# A minibinder for a DUF6998 domain-containing protein

The surface this binder covers on its target, a DUF6998 domain-containing protein from Synechococcales, combines a leucine-bearing helix, a polar loop and neighbouring strands. The binder lays two helices across it.

Target sequence: MANAKRIHQLLNRLYKICDELSEECDGRPCTPSGFCVGTPGEYLAADAFGLKLLPGNSKDFDAETELGEPVQIRTSGKGSYVPIYGSKGLLLVVRIRRTMIELIYGGPAINPWENARKPNHRGVRSISISLLKGLHAELPLALRLKKICTANQ

Starting binder: SGEEERLKRLFREFYRKNKELNKKFSRKFDALKKSGKATEKDYDDAYREEENEFDDLERAYKRAQ

Predicted starting complex, target first:
Amino acid sequence: MANAKRIHQLLNRLYKICDELSEECDGRPCTPSGFCVGTPGEYLAADAFGLKLLPGNSKDFDAETELGEPVQIRTSGKGSYVPIYGSKGLLLVVRIRRTMIELIYGGPAINPWENARKPNHRGVRSISISLLKGLHAELPLALRLKKICTANQ
Amino acid sequence: SGEEERLKRLFREFYRKNKELNKKFSRKFDALKKSGKATEKDYDDAYREEENEFDDLERAYKRAQ
Repeated sequence: MANAKRIHQLLNRLYKICDELSEECDGRPCTPSGFCVGTPGEYLAADAFGLKLLPGNSKDFDAETELGEPVQIRTSGKGSYVPIYGSKGLLLVVRIRRTMIELIYGGPAINPWENARKPNHRGVRSISISLLKGLHAELPLALRLKKICTANQ
Repeated sequence: SGEEERLKRLFREFYRKNKELNKKFSRKFDALKKSGKATEKDYDDAYREEENEFDDLERAYKRAQ
């Protein structure tokens, strides 16, 4: 069972070390990337929204809600688009900055799916961050995934 | 509020234009596929064109906010 509080602490330590490296390198960026921050970020996002990460490789979903609803989790990368893999269940898209989780979209996957670019011959449907933010703002409050572990939602 | 309604209206226009853009390029990709002669470059060019048009659309949306 993952401990989100411990993950948060360890990730903070990682960033502090990287800050110190940057200082020793004349202030040049020494930002951690890849799975080193992506994997902890997914755990922090799941914890913040009360999601249960699925063990092993589920084909289409990364997590479930408390009621067993399947959830795709995507983190915002550097590009303008986020890949999505189906219209079923729920979609959580977050941006992760150090240990901070910013909600981009949290709700039914069908809305982003219907507004995403169709797959080209290389196959993956994708949707822009700007469009996701607006779609989230249009969701009825009852359909939104909500943070459950802080007072400052 | 007036600002909230303005932002909703701006988003609805962005949403509508995105739908039109998706339809345009869905038809373009279908035509490439049906031609039986489309090269990797033809698909790449079309995808880049779509990205450029979306970037213009997004830029206009952000500027209007």

Structures and binding effects here are all computed, and none comes from experiment. Each round mutates the parent, the best design so far. Residues numbered up to 65 belong to the binder, and all higher numbers to the target.

## The target's helical face and nearby serines

What happens when p.Phe11Trp in helix 1 is combined with p.Asn52Arg in helix 2? The pair comes out behind in the prediction. Phe11 rests against the target's Leu131, Gly134, Leu135 and Glu138, while Asn52 has no lasting contact. The mutant cannot be placed reliably on the target, and neither mutation can be singled out.

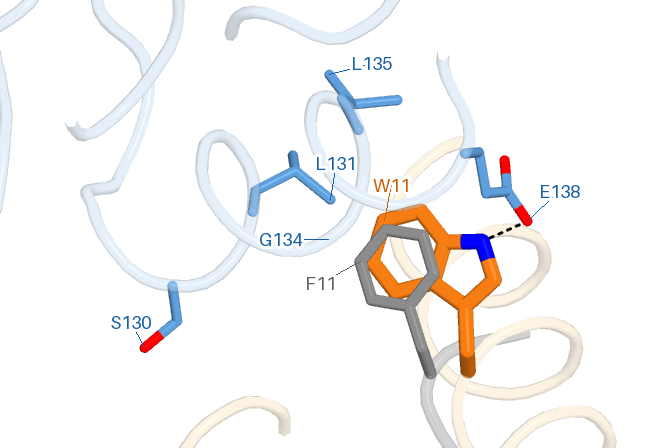
The p.Phe11Trp site beside target Ser130, Leu131, Gly134, Leu135 and Glu138, with the old side chain gray, the new one orange and target residues blue. Only one of the repeated predictions is pictured each time, with dashes for its possible hydrogen bonds; the text goes by what most predictions agree on, which may be fewer bonds.

How does p.Glu58Gln, in helix 2, fare? It is expected to be a much weaker binder. Glu58 lies against Ser130 and hydrogen-bonds to it, whereas the glutamine variant has no trustworthy bound arrangement. Since the two side chains have similar lengths, the carboxylate may be what matters.

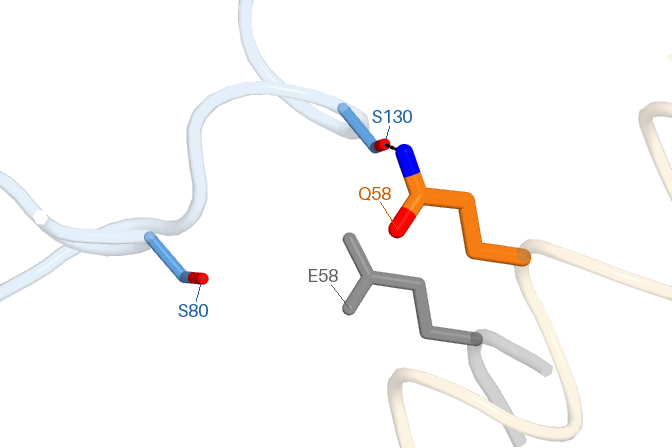
The p.Glu58Gln site with target Ser80 and Ser130.

And p.Glu58Asp? This comes out far ahead in the prediction and becomes the parent. Asp58 keeps the Ser130 hydrogen bond with a shorter side chain. Elsewhere Tyr61 settles against Ser130, Phe54 meets Arg117 and Tyr15 bonds to Asn115, while Glu40 loses His121 and Arg122, and Lys19 loses the Glu114 backbone. A shorter acid plausibly lets the helix seat more snugly.

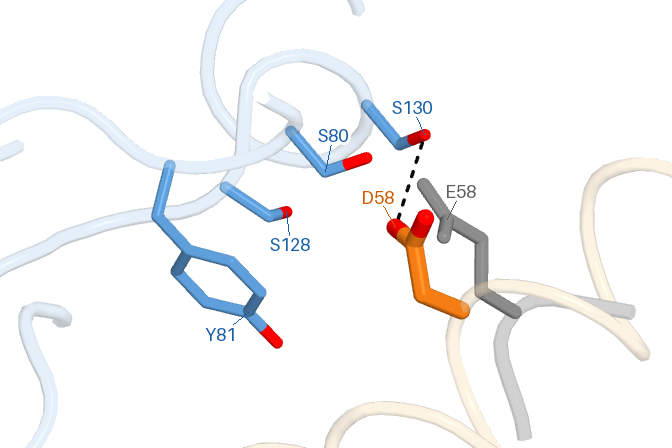
The p.Glu58Asp site with target Ser80, Tyr81, Ser128 and Ser130.

What does p.Phe14Tyr do in helix 1? It draws level by the score, so the parent stays. The ring still covers Ser130 and Leu131, and Tyr14 adds a hydrogen bond to Ser128. Tyr47 gains one to the His121 backbone, but Asn18 loses its bond to the Asn115 backbone, perhaps cancelling the gains.

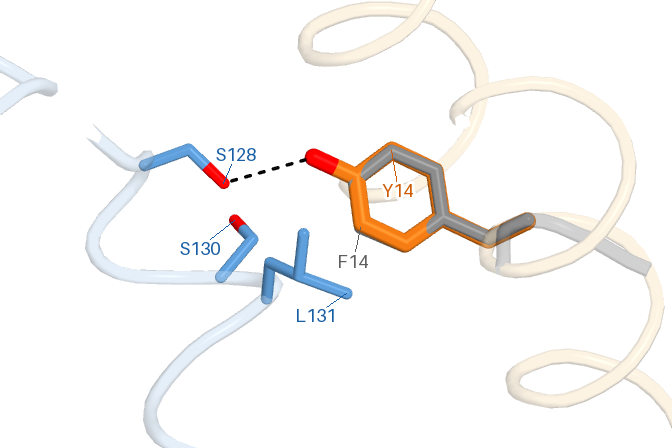
The p.Phe14Tyr site with target Ser128, Ser130 and Leu131.

Does p.Asp55Met, in helix 2, change anything? The prediction is essentially unchanged, and the mutation is not kept. Asp55 only grazes Tyr81, and methionine finds no stable partner, so the added hydrophobic surface seems to go unused. Asn18 again loses its backbone partner.

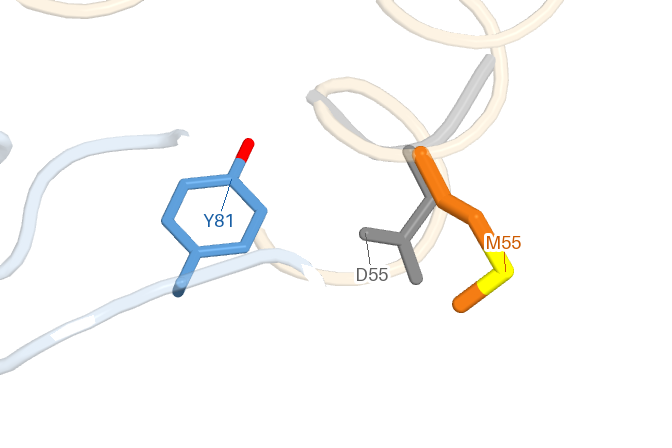
The p.Asp55Met site with target Tyr81.

What about p.Lys62Met, near the end of helix 2? This variant is inferior by the score. Lys62 brushes Ser80 and Ser130, and Met62 brushes only Ser130. The distant Tyr15 also loses its hydrogen bond to Asn115, but such faint local contacts do not explain the result well.

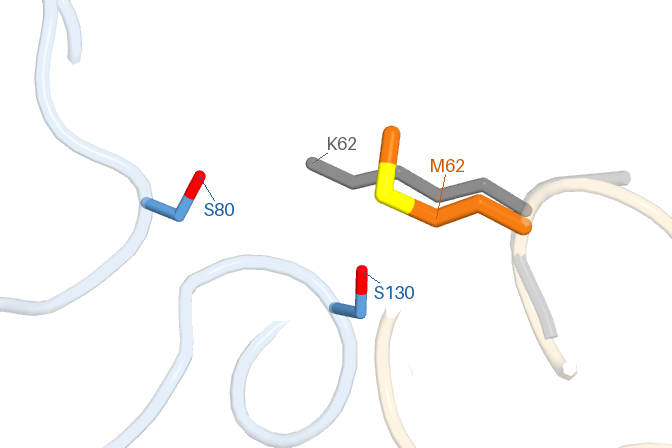
The p.Lys62Met site with target Ser80 and Ser130.

## Around the target's leucines and Glu138

Where does p.Phe11Tyr land? It falls far behind in the prediction. Tyr11 still touches Leu131 and Gly134, but trades close packing with Leu135 and Glu138 for a hydrogen bond to the Leu135 backbone. Tyr15 also leaves Leu135, and Asn18 releases the Asn115 backbone. Accommodating the hydroxyl probably disturbs a well-fitted nonpolar contact.

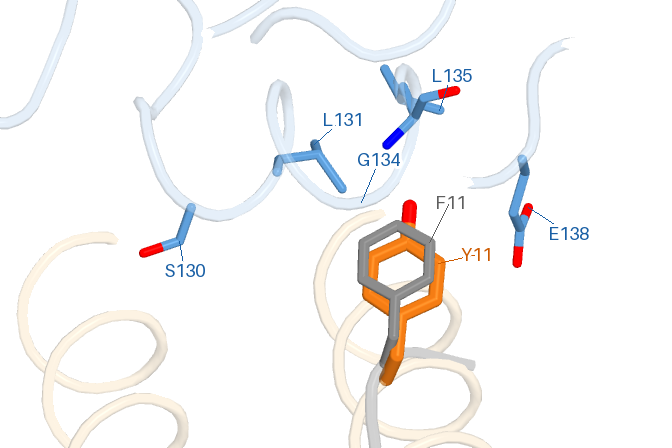
The p.Phe11Tyr site with target Ser130, Leu131, Gly134, Leu135 and Glu138.

One helical turn along, what comes of p.Tyr15Lys? It is expected to be a stronger binder, and becomes the parent. Tyr15 hydrogen-bonds to Asn115 and lies against it and Leu135; Lys15 instead forms a salt bridge with Glu138. Tyr47 gains contact with Arg122, while Lys19 loses its bond to Asn115. Charge pairing appears to be worth more here than the ring.

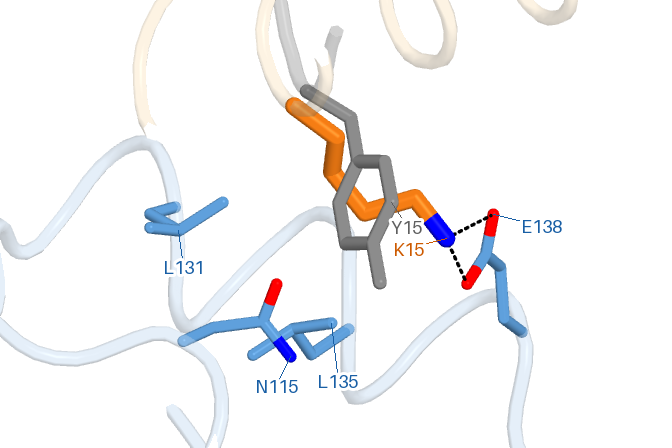
The p.Tyr15Lys site with target Asn115, Leu131, Leu135 and Glu138.

How does p.Lys15Ser compare? Serine is inferior by the score. The salt bridge disappears, leaving only a glancing contact with Asn115. This supports the idea that lysine contributes through its reach and charge, beyond simply removing tyrosine's bulk.

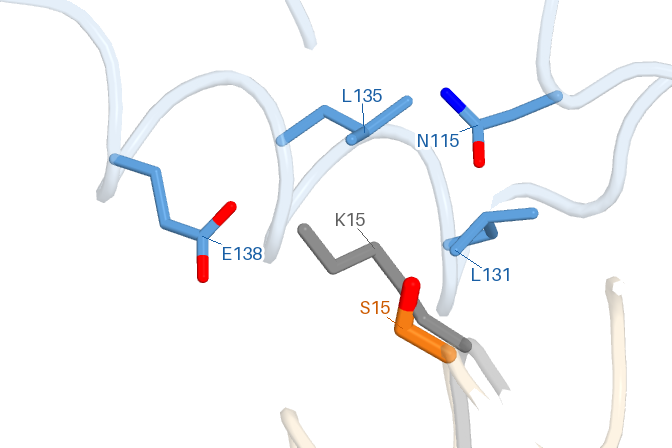
The p.Lys15Ser site with target Asn115, Leu131, Leu135 and Glu138.

What follows from p.Phe11Asn? The model expects a far weaker binder. Asn11 hydrogen-bonds to Glu138 and the Gly134 backbone, but abandons both leucines, and Phe14 slips off Ser130. Asn22 gains contact with Lys118 and Glu50 pairs with Arg117, yet these polar additions apparently cannot replace the lost hydrophobic cover.

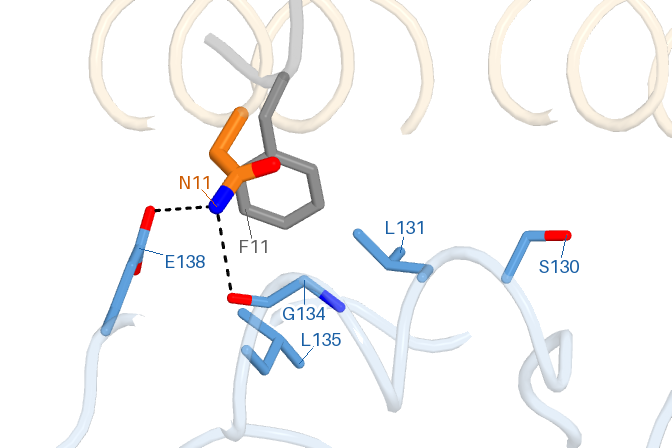
The p.Phe11Asn site with target Ser130, Leu131, Gly134, Leu135 and Glu138.

What if p.Phe14Ser and p.Phe54Leu are made together, one in each helix? The combination is greatly inferior by the score. In the parent, Phe14 covers Ser130 and Leu131, and Phe54 leans on Arg117. With both rings gone, the placement of the binder is uncertain. Lost packing is a likely cause, though the cost cannot be divided between the sites.

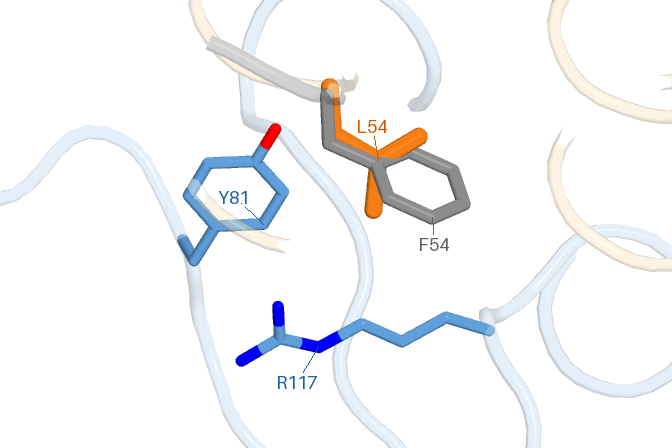
The p.Phe54Leu site with target Tyr81 and Arg117.

How does p.Phe11Trp do by itself? It roughly ties in the prediction and is not carried forward. Trp11 preserves all of phenylalanine's packing and adds a hydrogen bond to Glu138, while Asp58 loses one to Ser128. An aromatic that keeps both leucines covered seems acceptable. Because the parent has changed since the opening round, this does not prove that p.Asn52Arg caused that earlier loss.

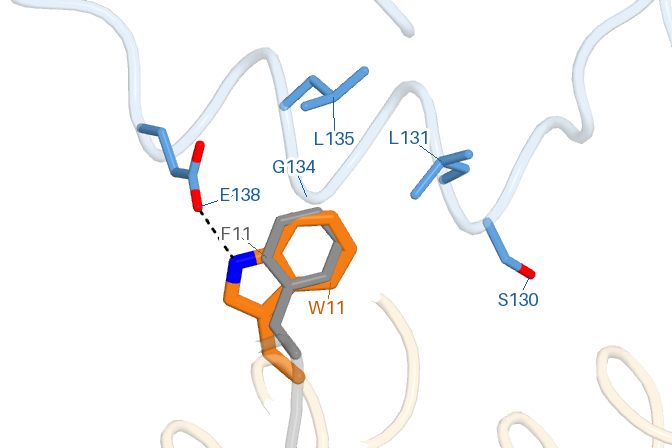
The p.Phe11Trp site with target Ser130, Leu131, Gly134, Leu135 and Glu138.

## The target's loop and Tyr81

What do p.Glu50Gln and p.Phe54His do together in helix 2? They come out ahead in the prediction, and both enter the parent. Glu50 only skims Arg117 and Asn120, whereas Gln50 hydrogen-bonds to the Lys118 backbone. His54 keeps a ring against Arg117 and adds a backbone hydrogen bond with Tyr81, while Tyr47 leaves Arg122. An amide can donate a bond to backbone oxygen, as a carboxylate cannot, but either mutation could account for the gain.

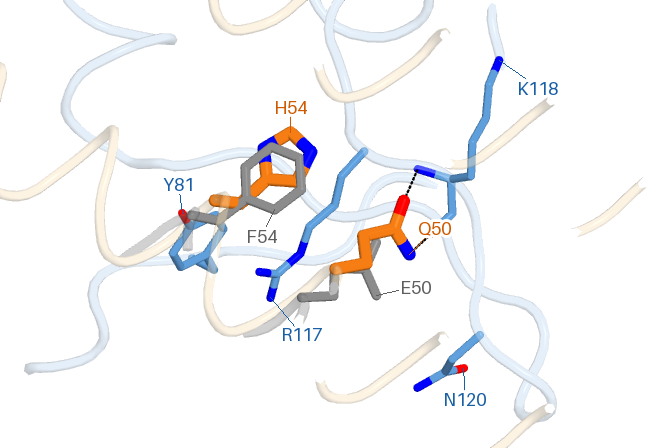
The p.Glu50Gln and p.Phe54His sites with target Tyr81, Arg117, Lys118 and Asn120.

What is the effect of p.Asn18Asp in helix 1 with p.Glu51Trp in helix 2? A weaker binder is expected. Trp51 presses against Tyr81 and Arg117, where glutamate hardly reached Arg117, and Asn22 and Phe29 gain packing on the loop. However, Asp18 lacks asparagine's bond to the Asn115 backbone, Asn22 loses the Ala116 backbone and Asp58 loses Ser128. The broken bonds may outweigh the packing, though neither mutation is tested alone.

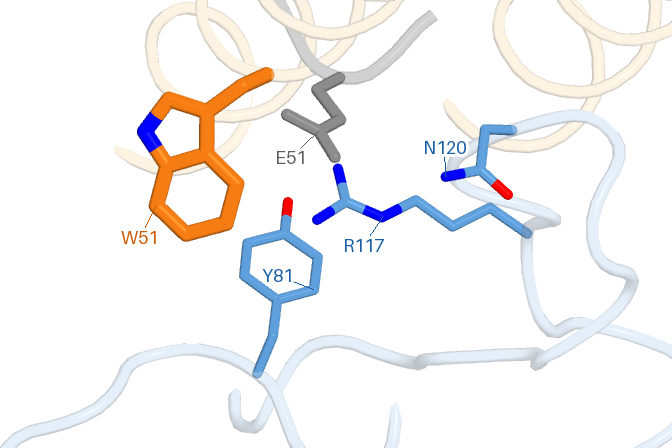
The p.Glu51Trp site with target Tyr81, Arg117 and Asn120.

Does p.Asp44Ala, early in helix 2, matter? It is about even by the score, and the parent stands. Asp44 is by now only in faint contact with His121, and alanine makes no persistent contact, so there seems little to lose.

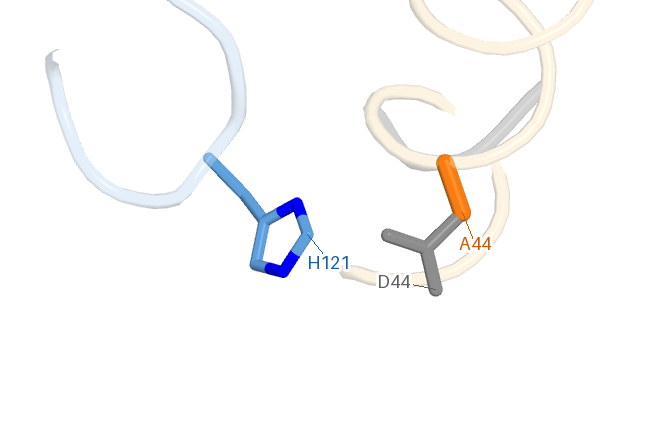
The p.Asp44Ala site with target His121.

And p.Phe14Asn with p.His54Ser? This pair comes out far behind in the prediction. Asn14 scarcely reaches Leu131, and Ser54 only grazes Tyr81 and Arg117. Lys15 gains contact with Asn115, but Asp58 loses its bond to Ser130. Removing the rings at both sites again proves costly, with their separate shares unresolved.

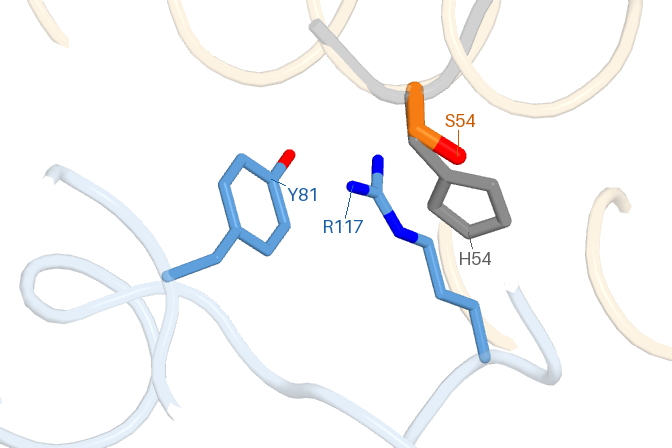
The p.His54Ser site with target Tyr81 and Arg117.

## The interface as a whole

The best design carries p.Tyr15Lys, p.Glu50Gln, p.Phe54His and p.Glu58Asp. It is expected to be a much stronger binder than the starting design, and its interface is modelled with confidence.

Final binder: SGEEERLKRLFREFKRKNKELNKKFSRKFDALKKSGKATEKDYDDAYREQENEHDDLDRAYKRAQ

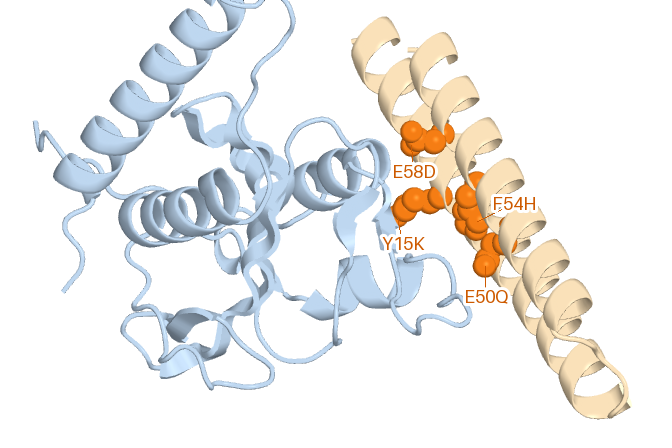
The whole final complex, with the target pale blue, the binder pale orange and side chains that differ from the start as orange spheres.

In helix 1, the predictions favor phenylalanine or tryptophan at position 11 over the target's leucines, phenylalanine or tyrosine at 14 against Ser130 and Leu131, and lysine at 15 to reach Glu138. The asparagines at 18 and 22 bond to the target's backbone at Asn115 and Ala116.

In helix 2, they favor aspartate at 58, which bonds to Ser128 and Ser130, and the pairing of Gln50 with His54 beside the loop. Tyr43, Tyr47 and Tyr61 supply further packing, though none is varied. Position 44 tolerates alanine, and 55 tolerates methionine in an earlier parent, although Asp55 bonds to Tyr81 in the final model.

The predictions argue against tyrosine or asparagine at 11, serine at 15, glutamine at 58, methionine at 62, Asp18 combined with Trp51, and removing the rings at 14 and 54 together. Above all, they disfavor new hydrogen bonds that come at the price of uncovering the target's leucines.